Engineer: How does a binder cover exposed aromatic rings while satisfying the charged side chains around them? That is the problem at this site on a Pelagicoccus endonuclease.

The target is: MQKITDYETSRLKAERVLGKLDLAAVFKSVFPDYENHYKSTEKEDRAGTDYFVNCRSGMRKVDIKLMLKKSPWIGSRCDNLPVEYWSVKERGIRGLEGDADYVIWLYADTLRAVCAPRKQLRNYIDRHRLEWTYFLSKGESRTRLCSGYEYTSTFFWVPAWEIEKIGGGILKVA

The starting 70-residue minibinder is: MTKEEFEERRRRFMEIFHNFLHNDGARDELPESALEEFAKQAKAHLRKGKSEEEFKKFMKEFRKKYAKKR

Computed backbone of the complex, before any changes:
Amino acid sequence: MQKITDYETSRLKAERVLGKLDLAAVFKSVFPDYENHYKSTEKEDRAGTDYFVNCRSGMRKVDIKLMLKKSPWIGSRCDNLPVEYWSVKERGIRGLEGDADYVIWLYADTLRAVCAPRKQLRNYIDRHRLEWTYFLSKGESRTRLCSGYEYTSTFFWVPAWEIEKIGGGILKVA
Amino acid sequence: MTKEEFEERRRRFMEIFHNFLHNDGARDELPESALEEFAKQAKAHLRKGKSEEEFKKFMKEFRKKYAKKR
Repeated sequence: MQKITDYETSRLKAERVLGKLDLAAVFKSVFPDYENHYKSTEKEDRAGTDYFVNCRSGMRKVDIKLMLKKSPWIGSRCDNLPVEYWSVKERGIRGLEGDADYVIWLYADTLRAVCAPRKQLRNYIDRHRLEWTYFLSKGESRTRLCSGYEYTSTFFWVPAWEIEKIGGGILKVA
Repeated sequence: MTKEEFEERRRRFMEIFHNFLHNDGARDELPESALEEFAKQAKAHLRKGKSEEEFKKFMKEFRKKYAKKR
């Protein structure tokens, strides 16, 4: 099935949703020494960082994967998270290659968050690619830019318990 | 089987699979064409509720059958 997402429409929807969320509460739950945060510029977003989070121990670069679907019940470890493999399959560009320190999958309805260190996650995928290939569901999405360029992203549907092995975890905000 | 029980089984099967291929070295012995059949049968073991012992035995028998094929 080919459904093509308009990049700009999708981006604007995500910005609108994020603008209404209590991100300070989310970041405080993820980083106990949280002080404040600010949104990246367009250039910094292209480099892979959505937010900069200032903590007493130092600044953290965060990439947010907004989950608009209904979150599973609190405490579930069975939810499947989309983890990008090819960001742009046609050009051989891998996901998770940006400069963020952490990736946060954030459920908009409950502010439940799953956090993983980006570089460790990227390396874990390579070490476990065959297991993921054979045991996990896969997905694709197609995106169209304003220029008319279309590209394919691929991803694995990864259970949260697998993400926990990487040093991430399920963090409940509500 | 509950969803939580199934997911724990999948987690353990994935760990067993990883160890077999990489720590036990089976990946170097199996041709690429055999890996596709291996994956199909491995997923079937998980889906059919086979035990971890049955899964480990399957993998050893599969390796014996396809090892040294080039």

Analyst: The binder's first two helices meet a patch around the target's E131, Y134, F135 and W161. All structures and binding effects here are computed, not measured.

Engineer: Does R10→A give the binder better affinity than it starts with?

Analyst: No, predicted affinity is far poorer. R10 hydrogen-bonds to the backbone of target F135, and with alanine the binder cannot be placed reliably. That suggests an anchoring role.

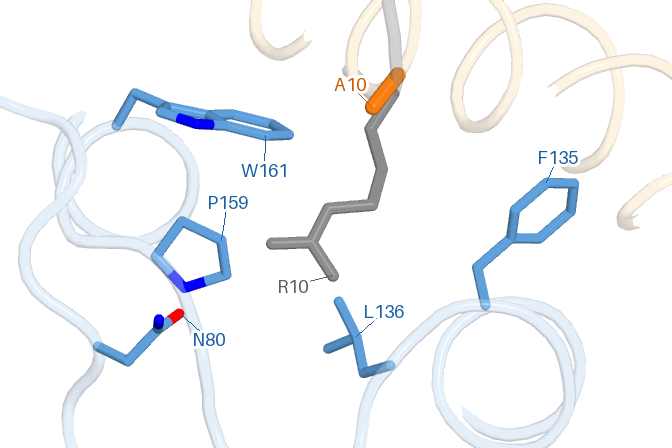
R10→A near target F135, L136 and W161, with the old side chain gray, the new one orange and target residues blue. Only one of the repeated predictions is pictured each time, with dashes for its possible hydrogen bonds; the discussion ignores those that don't recur across predictions.

Engineer: Is E15→A likely to strengthen binding?

Analyst: No, it is predicted to weaken it. The salt bridge to target K165 disappears, probably at a cost, and alanine makes no lasting contact in its place.

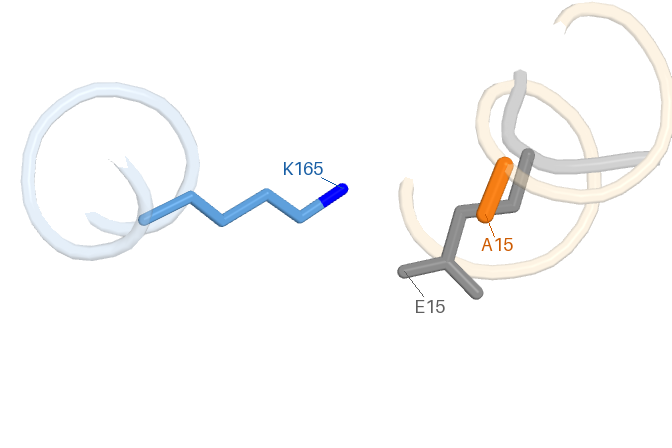
E15→A beside target K165.

Engineer: How should R10→Q affect complex formation?

Analyst: It is predicted to be disfavoured. Glutamine keeps the backbone hydrogen bond to target F135 and rests against W161, so that bond alone seems insufficient. Arginine's reach or charge may matter too.

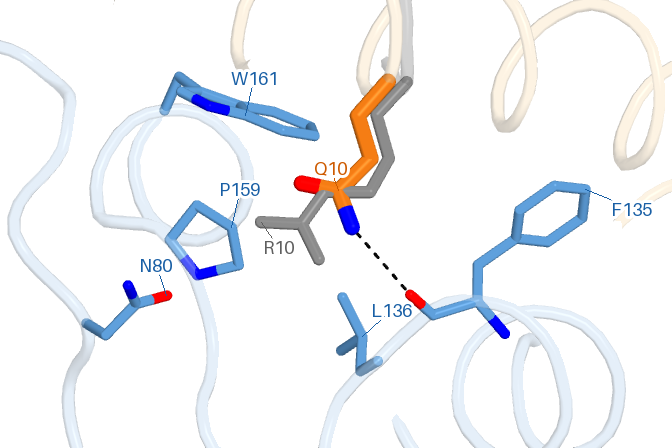
R10→Q with target F135, L136 and W161.

Engineer: What happens to affinity with E7→P?

Analyst: Predicted affinity falls. E7 lies against target C78, while the proline variant has no dependable binding geometry. Proline lacks a backbone amide hydrogen and may disturb the first helix.

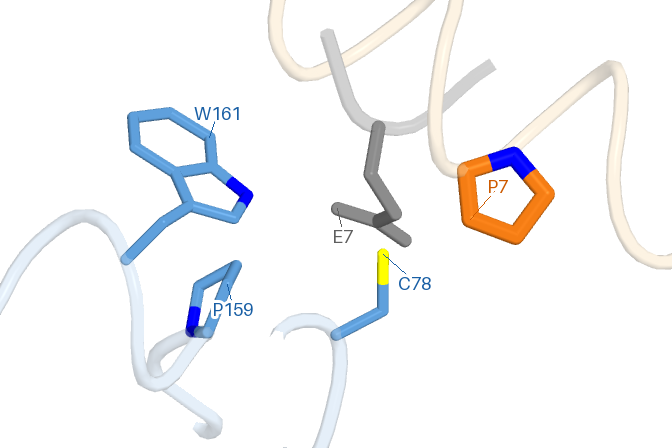
E7→P near target C78, P159 and W161.

Engineer: Does H18→T give better affinity than the running best, still the starting design?

Analyst: Yes, predicted affinity is better, and the change is carried forward. Histidine touches target H128 and hydrogen-bonds to E131. Threonine keeps the bond to E131, while binder H22 takes up contact with H128. The smaller side chain may let that neighbour approach.

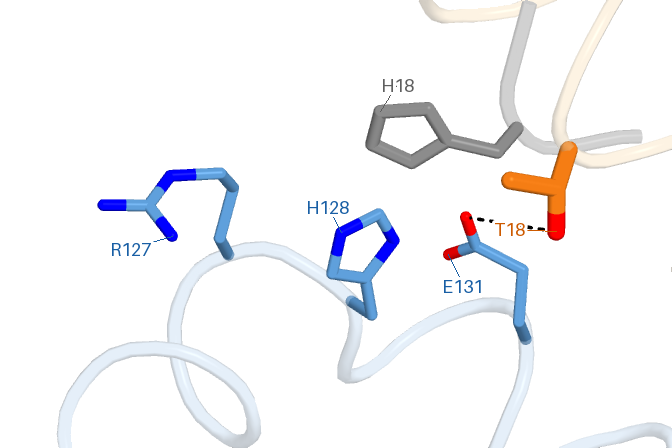
H18→T with target R127, H128 and E131.

Engineer: Is A39→Y likely to tighten binding?

Analyst: No, binding is predicted to be far weaker. Alanine sits against target Y134. Tyrosine also reaches L130 and hydrogen-bonds to E131, but binder M14 loses its contact with E131, T18 its hydrogen bond there, and E36 its packing against Y134. The bulky ring seems to gain contacts by displacing its neighbours.

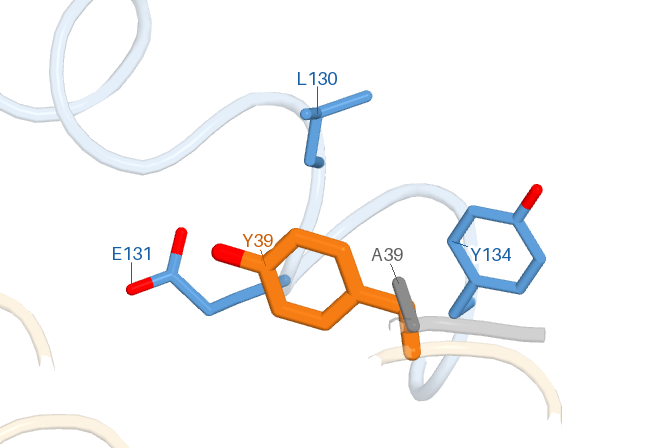
A39→Y among target L130, E131 and Y134.

Engineer: What is the outlook for complex formation with K43→L?

Analyst: It is predicted to be less favourable. Lysine lies against target Y134, whereas leucine only grazes Y134 and F135. Binder E36 loses its hydrogen bond to Y134, and binder R27 gains one to the backbone of target R127, bringing like charges together. Branched leucine may fit this spot poorly.

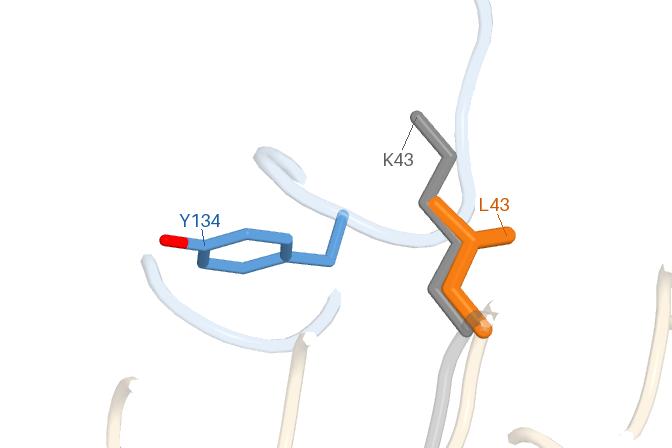
K43→L beside target Y134.

Engineer: Where does affinity go with E36→M?

Analyst: Down, in the prediction. Glutamate hydrogen-bonds to target Y134 and presses against it, while methionine merely brushes L130 and Y134. New contacts elsewhere, including a salt bridge from binder E32 to target R129, apparently do not compensate.

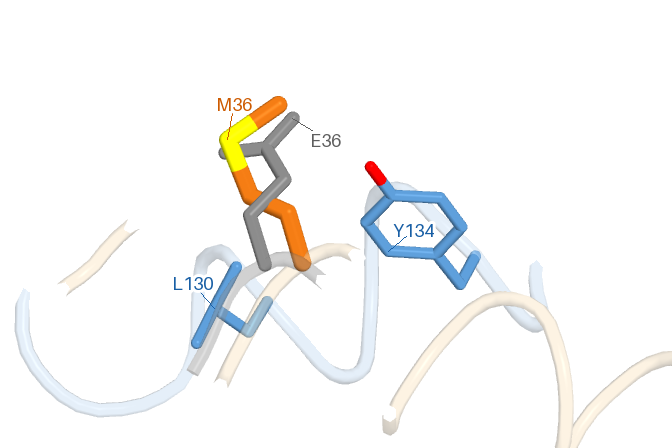
E36→M near target L130 and Y134.

Engineer: Does R11→Y improve on the running best's affinity?

Analyst: Yes, computed affinity improves, so it joins H18→T in the running best. Arginine leans on target W161. Tyrosine contacts L136, P159 and W161 and hydrogen-bonds to N80, plausibly because a ring tipped with a hydroxyl suits a nonpolar patch with a polar rim. Binder E8 also gains a salt bridge to target R77, while binder E7 and M14 leave C78 and W161, respectively.

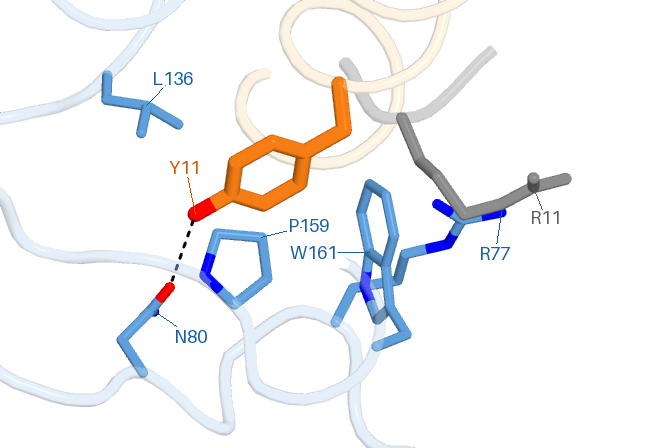
R11→Y with target R77, N80, L136, P159 and W161.

Engineer: Is K43→A likely to strengthen binding?

Analyst: No, it is predicted to be neutral, so lysine stays. Alanine keeps the contact with target Y134 and adds F135, where binder F55 replaces L46. Lysine's charge thus looks dispensable, and leucine's problem may be its shape.

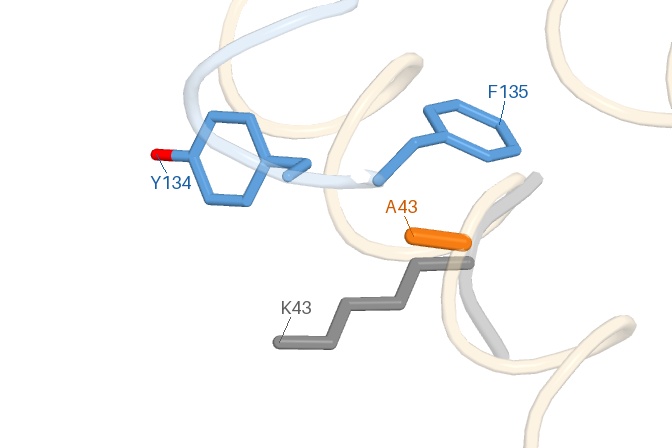
K43→A beside target Y134 and F135.

Engineer: What should M59→L do to complex formation?

Analyst: It is predicted to disfavour it. Neither side chain, on the binder's third helix, makes sustained contact with the target, so the contacts do not explain this.

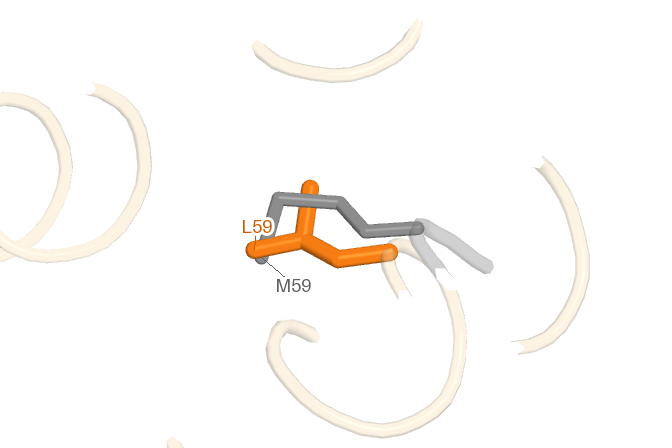
M59→L, with no target residue near enough to draw.

Engineer: What happens to affinity when E8→A is introduced?

Analyst: Modelled affinity holds steady, and the running best keeps E8. Alanine gives up the salt bridge to target R77 and forms nothing stable instead. That pair may gain little over the interactions its charges have with water.

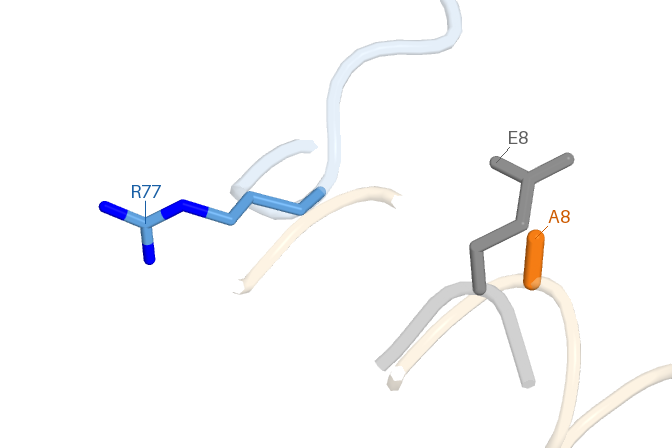
E8→A beside target R77.

Engineer: Does R70→Q give better affinity than the running best?

Analyst: No, predicted affinity is about equal, and the change is not kept. The binder's last residue has no persistent target contact in either form.

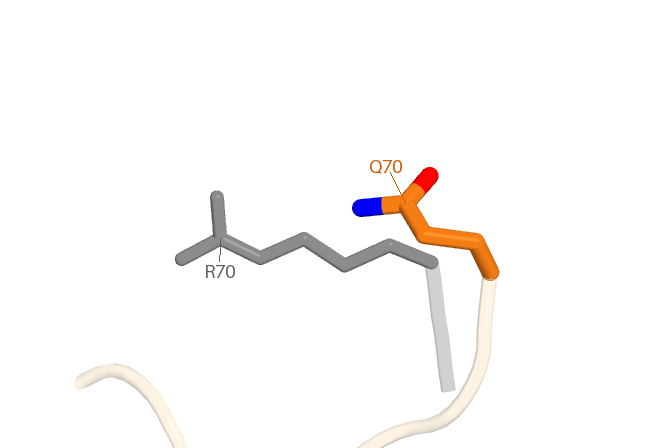
R70→Q, with no target residue within drawing range.

Engineer: Is F17→L likely to make binding stronger?

Analyst: No, it is expected to weaken it greatly. Leucine touches target E131 and F135, just as phenylalanine does. Elsewhere, binder E36 loses a salt bridge to target R129, and binder E4 meets target R77. The aromatic ring may supply a fit that leucine cannot, even with the same partners.

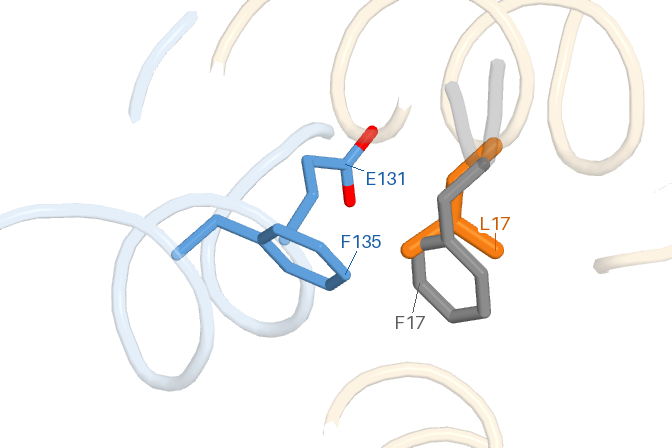
F17→L with target E131 and F135.

Engineer: How does complex formation fare with E36→Q?

Analyst: It is predicted to be strongly disfavoured. Glutamate pairs with target R129 and hydrogen-bonds to Y134, while glutamine only skims L130 and Y134. Since the two are nearly the same size, the charged carboxylate is probably what matters, which also fits the methionine variant.

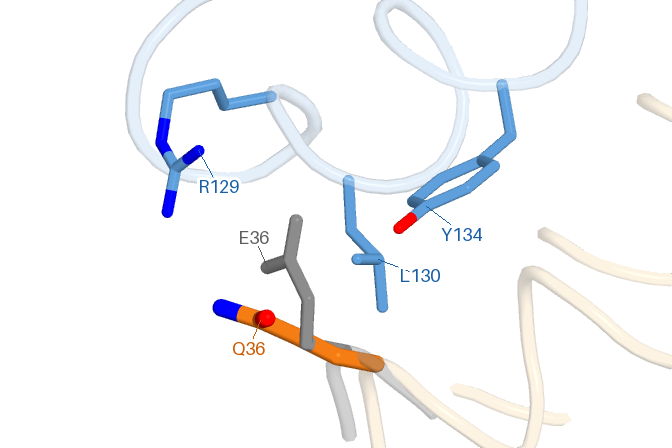
E36→Q near target R129, L130 and Y134.

Engineer: Which design is best overall?

Analyst: The H18→T/R11→Y variant, predicted to bind far better than the start, with a confidently modelled interface.

Its sequence is: MTKEEFEERRYRFMEIFTNFLHNDGARDELPESALEEFAKQAKAHLRKGKSEEEFKKFMKEFRKKYAKKR

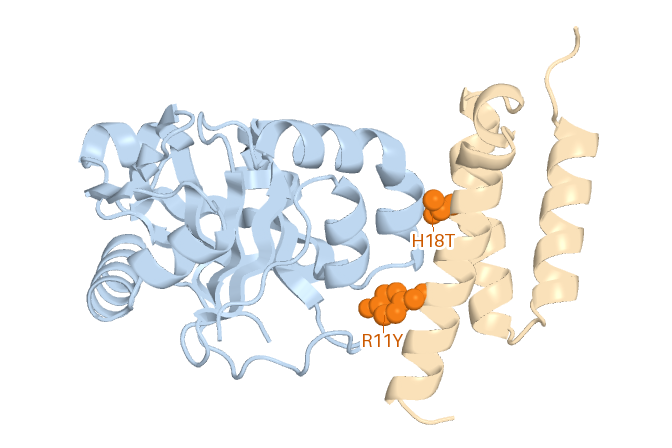
The whole final complex, target pale blue and binder pale orange, with the changed side chains Y11 and T18 as orange spheres.

Engineer: So what does this target want from a binder?

Analyst: The predictions favour nonpolar cover for target F135, from binder F13, M14, F17, A42 and L46, with phenylalanine much preferred to leucine at 17. Around that core they favour arginine at 10 for the backbone of target F135, tyrosine at 11 for the patch by target W161, and glutamate at 36 for target R129 and Y134.

Threonine is preferred to histidine at 18, although in the final model it is binder H22 that hydrogen-bonds to target H128 and E131. Binder E15 and M59 also look worth keeping, though neither is in the final interface. Positions 8 and 43 tolerate alanine, and 70 tolerates glutamine.

The predictions argue against proline at 7, a bulky ring at 39, leucine at 43, and removing the charge at 10 or 36. Each new contact has to be weighed against those it displaces.